# Tuning a nanobody against a DUF559 domain

The target was a DUF559 domain-containing protein from Acidipropionibacterium virtanenii, possibly just one domain of the full protein. The site spanned its N-terminal strand, several other strands and the neighboring loops.

Target sequence: MMRAHLAALGCPLPVLQFVLRDPDGRFVSRNDFGWPDWKVVAEYDGMGKYTTLLKPGETAADAIAREKAREADIRAQGYEFTRFMAQDLRKPEKAAARLMKLLRANGYRG

Starting nanobody: QVQLVESGGGSVQAGGSLRLSCAASGQTSGLINAGWFRQAPGKEREGVAALKVFSGSTYYADSVKGRFTVSLDNAKNTVYLQMNSLKPEDTALYYCAAIFLVAVPGGGFLLAMYWGQGTQVTVSA

Computed backbone of the complex, before any changes:
């Protein structure tokens, strides 16, 4: 049996499927992981990306713009955003270091 | 500890169907992703299908889109792969994989990927 893992040693536990809202309570995003105390969100694509989903009537350019706008909206709330890709499984310590840098930049002291 | 056990493999003629099952047992809390990979002789292991547990989003390799469906039964802790319109090039050893968030004693967490032993699918012309 083959086993691989990503290690986020020393990181606080995330909130799973974290919903980010603006100060008025309006929906901004839903992300795989959130650390609201330190304003960090993350996506995990450890199984790999197989498709880009387009909404009805949407071009590929529209989808790119929509994703850029979503990330900009997250950052406008003062949140940092990062994404863990399948290739991060080869260097899990670098992925963990990247996450810890974001958390510590936003006040995490562990 | 998590254990994944695949079943449902076998031999089938081209155009046929098979349903693979992957039962998870042990400490199964914290499941975030599940999926299927395959490896044909002389080839590298490739991703076939995956799902994100909480969102329900599914992902497929281009070669299987429209023919394969991945699903999860939370009550049974079982991931399925429905394979329709099978082709000889689908012949491979199929592996279940799952990713769990696991708290680490002393602080931190792991995203731990577990693999099953594999189940053989053979599609004859």
């Amino acid at each position: 049996m083959m086993r691989a893992h990503l290690a986020a040693l020393g990181c606080p536990l995330p909130v799973l499927q974290f919903v980010l809202r603006d100060p008025d309570g309006r929906f901004v995003s839903r992300n795989d992981f959130g650390w609201p105390d330190w304003k960090v969100v993350a996506e995990y694509d450890g199984m790999g990306k197989y498709t880009t989903l387009l909404k009805p009537g949407e071009t590929a350019a529209d989808a790119i713009a929509r994703e850029k706008a979503r990330e900009a909206d997250i950052r406008a709330q003062g949140y940092e955003f990062t994404r863990f890709m399948a290739q991060d499984l080869r260097k899990p310590e670098k992925a963990a270091a990247r996450l810890m840098k974001l958390l510590r930049a936003n006040g995490y002291r562990g | 500890q998590v254990q994944l056990v695949e079943s449902g493999g076998g031999s089938v003629q081209a155009g046929g169907s098979l349903r693979l099952s992957c039962a998870a047992s042990g400490q199964t809390s914290g499941l975030i992703n599940a999926g299927w990979f395959r490896q044909a002789p002389g080839k590298e292991r490739e991703g076939v299908a995956a799902l994100k547990v909480f969102s329900g989003s599914t992902y497929y390799a281009d070669s299987v889109k429209g023919r394969f469906t991945v699903s999860l039964d939370n009550a049974k802790n079982t991931v399925y792969l429905q394979m329709n319109s099978l082709k000889p090039e689908d012949t491979a050893l199929y592996y279940c994989a799952a990713i769990f968030l696991v708290a680490v004693p002393g602080g931190g967490f792991l995203l731990a990927m577990y693999w099953g032993q594999g189940t053989q699918v053979t599609v004859s012309a």

Residues are numbered sequentially along each chain, without an antibody numbering scheme. Nothing was measured in a lab: all structures and outcomes were computed. Each variant was compared with its parent, the best design up to that point, and every mutation was in the binder.

1. The variant with S55Q and M113E had higher predicted affinity than the starting design. In CDR2, Ser55 had lacked a steady contact, whereas glutamine reached far enough to hydrogen bond with target Glu43 and the Arg30 backbone. In CDR3, Met113 had rested on target Met47; glutamate instead engaged His5 and paired its backbone with Arg3. Either change could have helped, and both were kept.

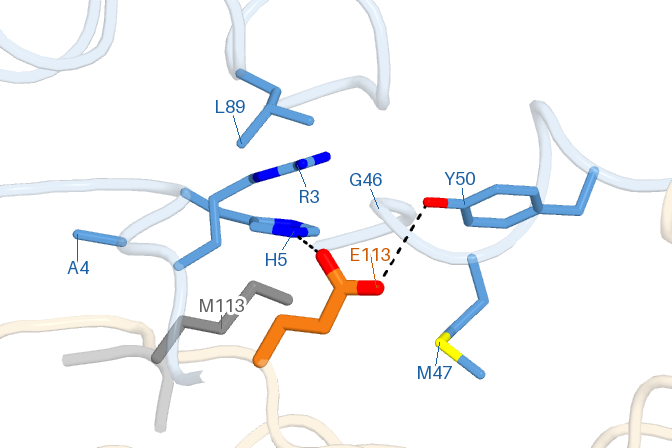
M113E near target Arg3, His5 and Met47, with the old side chain in gray, the new one in orange and target residues in blue. These views use one predicted model apiece and draw its polar contacts as dashes; the text goes by what most predictions agree on, which may be fewer bonds.

2. Compared with the parent, the binder carrying I32V and Y114I showed a predicted loss of affinity. Position 32 in CDR1 still touched target Asp32 and Phe33, and position 114 in CDR3 still touched Met2. Smaller side chains may have covered these partners less well, though the contacts offered no clear explanation.

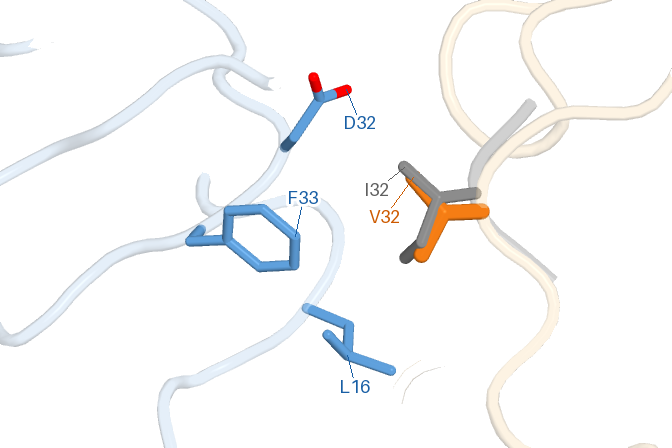
I32V beside target Leu16, Asp32 and Phe33.

3. For predicted binding, L111F was very harmful. Leu111 in CDR3 had paired its backbone with target His5 and Leu6 while nestling against Leu6, Phe33 and Tyr44. With phenylalanine, the complex could not be modelled reliably. A rigid ring was probably too bulky for this spot.

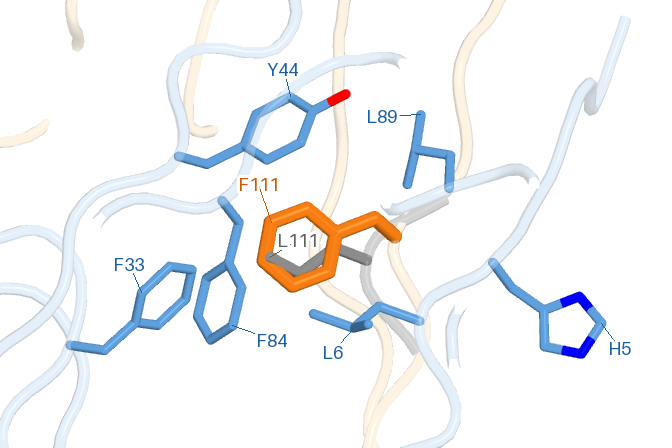
L111F among target Leu6, Phe33 and Tyr44.

4. With G35M and L101F introduced, predicted affinity rose. Gly35 in CDR1 had only grazed target Met47, while methionine lay against both Gly46 and Met47. In CDR3, Phe101 kept leucine's contacts with target Pro14 and Phe33 and extended to Leu16. Both plausibly buried more nonpolar surface, and both were carried forward.

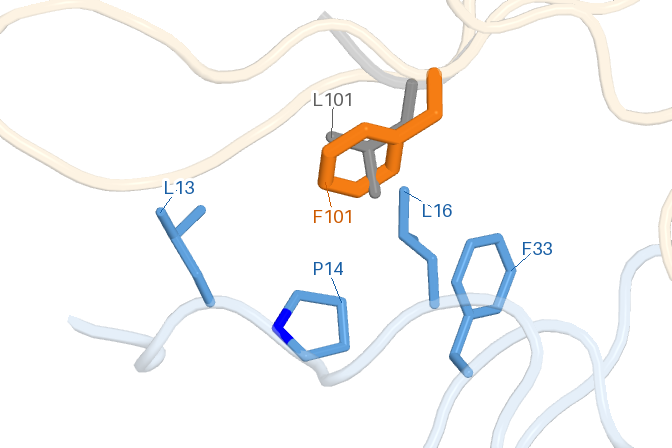
L101F beside target Pro14, Leu16 and Phe33.

5. The variant with F109I and L110M had far lower predicted affinity and no dependable docked structure. In CDR3, Phe109 had formed a backbone hydrogen bond with target Ala8 and sat among Ala8, Cys11, Pro14, Trp35 and Leu99. Leu110 had merely brushed target His5 and Leu6. Losing the ring seemed the likelier cause, though the mutations were not separated.

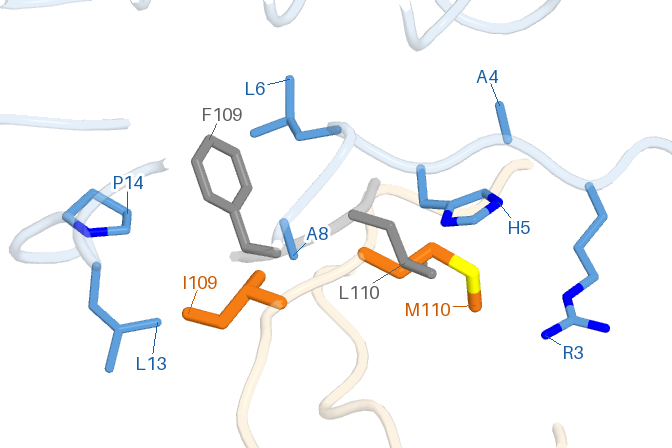
F109I and L110M near target Leu6, Ala8 and Pro14.

6. Against the parent, the binder carrying Q55S showed essentially no change in predicted affinity. Gln55 had by now been hydrogen bonding to target Asp32, while serine only skimmed Gln17 and Arg30. That bond seemed dispensable, hinting that M113E had mattered more in the first variant. The parent kept its glutamine.

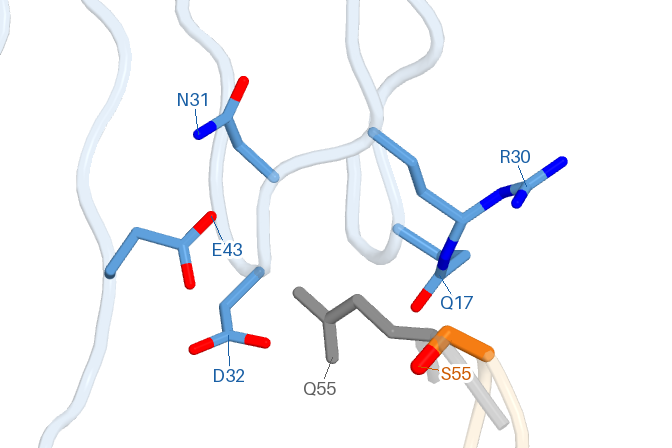
Q55S near target Gln17, Arg30 and Asp32.

7. For modelled binding, G30D with P105G was beneficial. Gly30 in CDR1 had made no lasting contact, but aspartate leaned on target Leu16. Position 105 in CDR3 had no steady partner before or after. Glycine may have let the loop settle more comfortably, but the contacts did not show which change mattered. Both joined the parent.

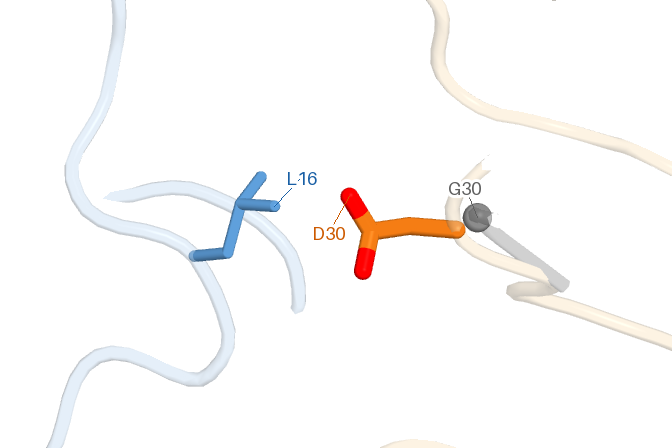
G30D beside target Leu16.

8. With F101E and G107A introduced, predicted affinity fell sharply. Glu101 retained target Leu16 but lost Pro14 and Phe33. Position 107 in CDR3 stayed in faint contact with target Leu9, Gly10 and Cys11. Putting a charge on a greasy patch was the likely problem, although alanine could also have constrained the loop.

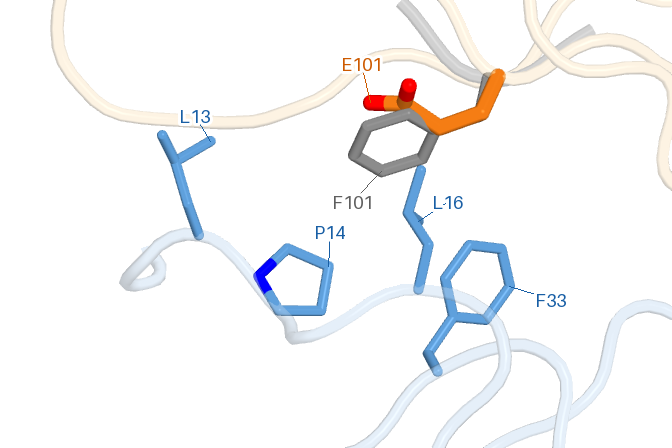
F101E near target Pro14, Leu16 and Phe33.

9. The variant with Q55D and F109L had much lower predicted affinity. Asp55 lost the hydrogen bond to target Asp32, which may have repelled it. Leu109 gave up phenylalanine's whole pocket and the backbone bond to target Ala8, touching Leu16 instead. Either mutation could have contributed.

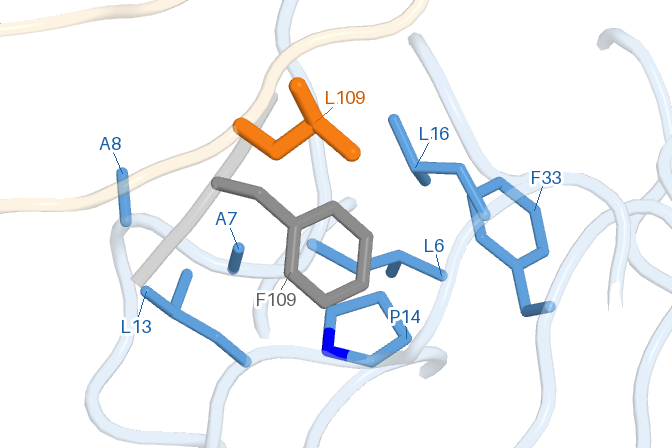
F109L near target Ala8, Pro14 and Leu16.

10. Relative to the parent, the binder carrying Q55S and F101L showed a large predicted loss of affinity. Ser55 again dropped the bond to target Asp32, and Leu101 held Pro14 and Phe33 but no longer reached Leu16. Since Q55S alone had been neutral in an earlier parent, the missing ring at 101 was probably responsible.

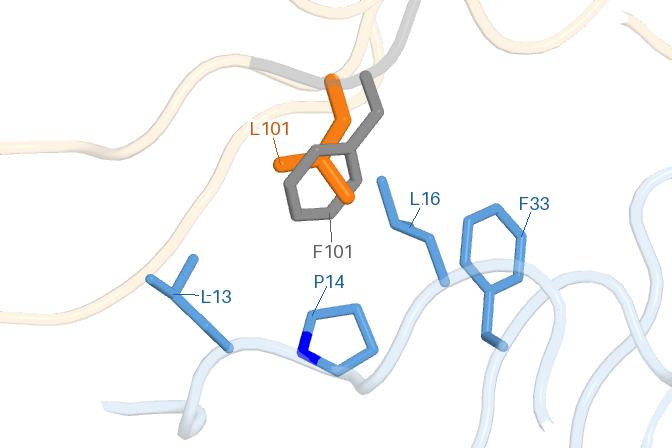
F101L beside target Pro14, Leu16 and Phe33.

11. For predicted binding, I99V was beneficial. This CDR3 position rested on target Tyr44 with either side chain, and binder Lys52 gained a contact with target Asp45. Removing a methyl group may have eased a tight fit, though the contacts explained little. Valine was retained.

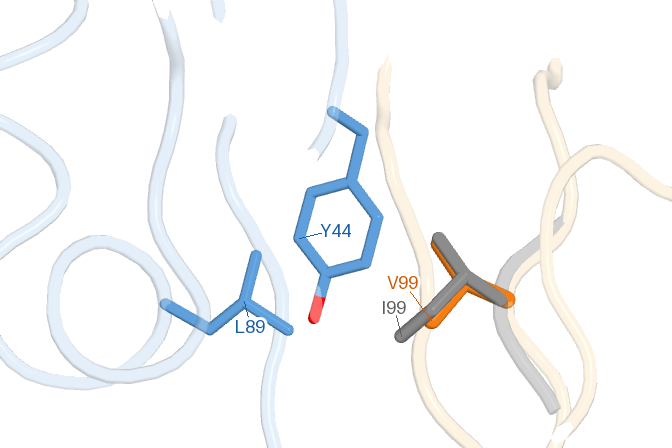
I99V beside target Tyr44 and Leu89.

12. With F54K introduced, predicted affinity dropped steeply. Phe54 in CDR2 had covered target Leu16, Gln17 and Asp32, with a backbone hydrogen bond to Gln17. Lysine kept only a touch on Gln17. Binder Lys52 gained salt bridges to target Asp32 and Glu43, but these apparently could not replace the ring's broad packing.

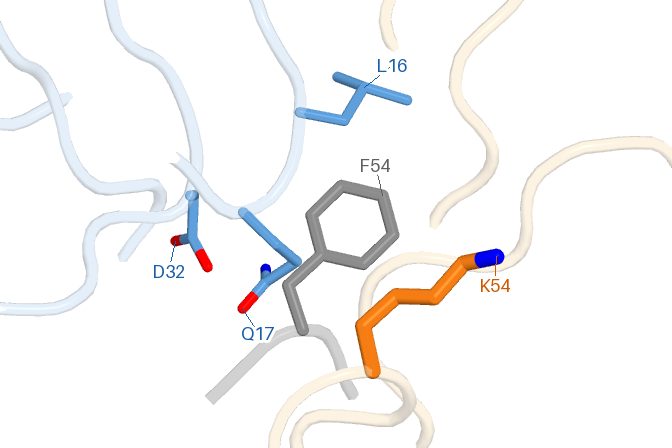
F54K near target Leu16, Gln17 and Asp32.

13. The variant with M35G and E113L had far lower predicted affinity and could not be placed confidently on the target. Met35 had covered target Gly46 and Met47, while Glu113 had paired its backbone with Arg3 and Ala4 and touched Leu89. Two separate parts of the interface changed together, so the blame could not be divided.

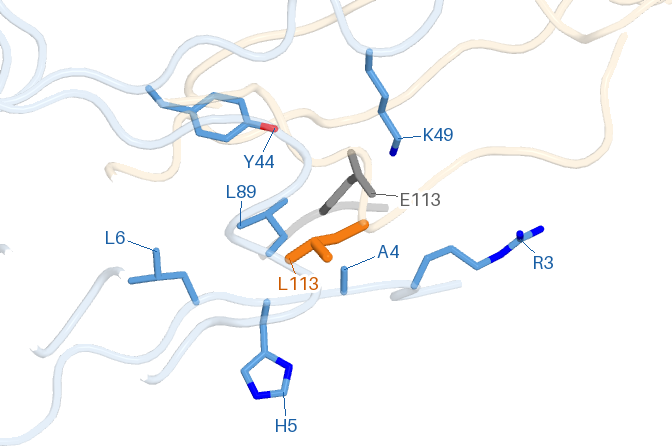
E113L laid onto the earlier design's pose, near target Arg3, Ala4 and Leu89.

14. Compared with the parent, the binder carrying F109L and Y114F showed a predicted loss of affinity. Leu109 kept the backbone bond to target Ala8 this time, but traded the pocket around Trp35 for Phe33 and Phe84. Position 114 shifted from target Met1 and Met2 to Arg3. Leucine again seemed a poor substitute for the ring, though the lost tyrosine hydroxyl may also have counted.

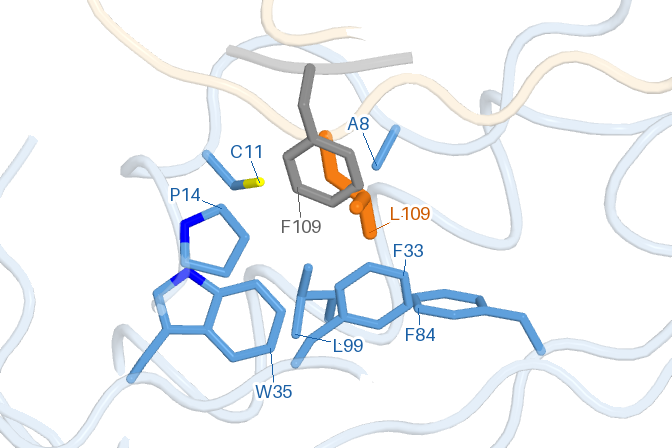
F109L among target Ala8, Phe33, Trp35 and Phe84.

15. For predicted binding, F101Q with E113H was severely harmful, leaving no reliable model of the complex. Glutamine put a polar group where Phe101 had covered target Pro14, Leu16 and Phe33. Histidine replaced the glutamate that had run alongside target Arg3 and Ala4. The result fitted the earlier losses involving both positions without isolating either.

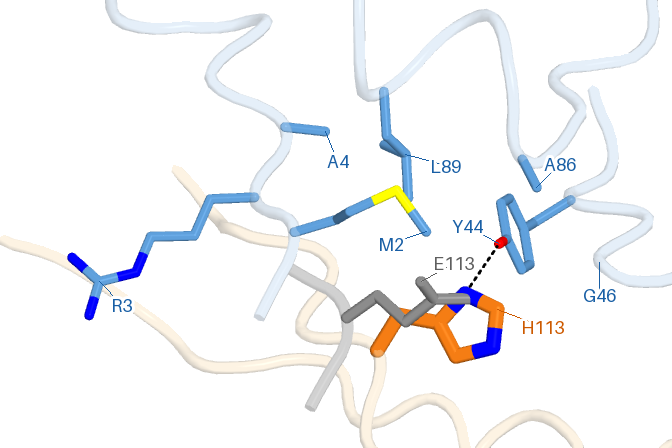
E113H near target Arg3, Ala4 and Leu89.

16. With Y59V introduced, predicted affinity fell. Tyr59 in CDR2 had spanned target Met47, Leu53, Leu54 and Lys55, whereas valine reached only Leu53. The short side chain probably could not cover enough of this target loop.

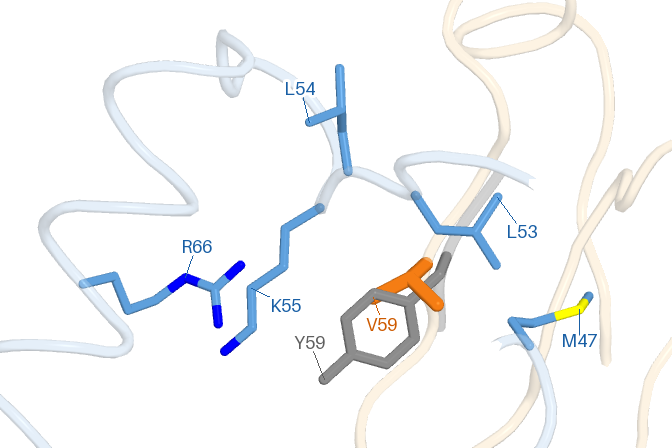
Y59V near target Met47, Leu53, Leu54 and Lys55.

The best design overall was variant 11, which carried G30D, G35M, S55Q, I99V, L101F, P105G and M113E. Its interface was modelled with confidence, and its predicted affinity was far above that of the starting nanobody.

Final nanobody: QVQLVESGGGSVQAGGSLRLSCAASGQTSDLINAMWFRQAPGKEREGVAALKVFQGSTYYADSVKGRFTVSLDNAKNTVYLQMNSLKPEDTALYYCAAVFFVAVGGGGFLLAEYWGQGTQVTVSA

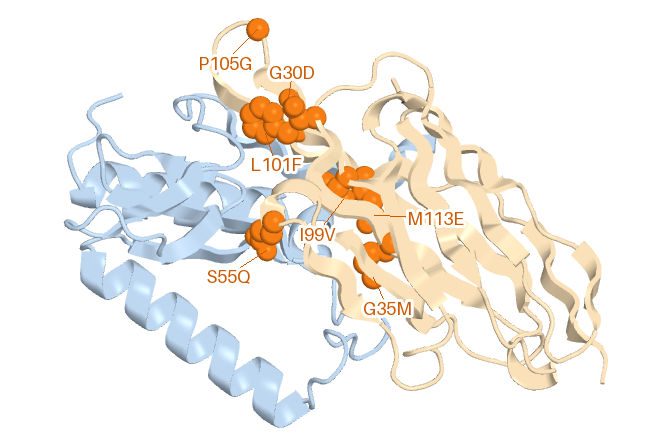
The whole final complex, with the target in pale blue, the binder in pale orange and side chains that differ from the start as orange spheres.

For this target, the predictions favor a CDR3 that runs along the N-terminal strand and the following loop, pairing backbone to backbone while anchoring nonpolar side chains. They favor phenylalanine at binder position 109 for the pocket around target Trp35, and at 101 for the Pro14, Leu16 and Phe33 patch. Beside target Tyr44, modest size appears best, with leucine at 111 and valine at 99. In CDR2, the preference is for aromatics, with Phe54 over target Leu16 and Gln17, and Tyr59 across the loop from Met47 to Lys55.

Binder Met35 and Glu113 also look worth keeping, though neither was tested alone, while position 55 appears to accept glutamine or serine. The predictions argue against shrinking the aromatic anchors, putting charged or polar side chains in their place, or forcing a ring into position 111.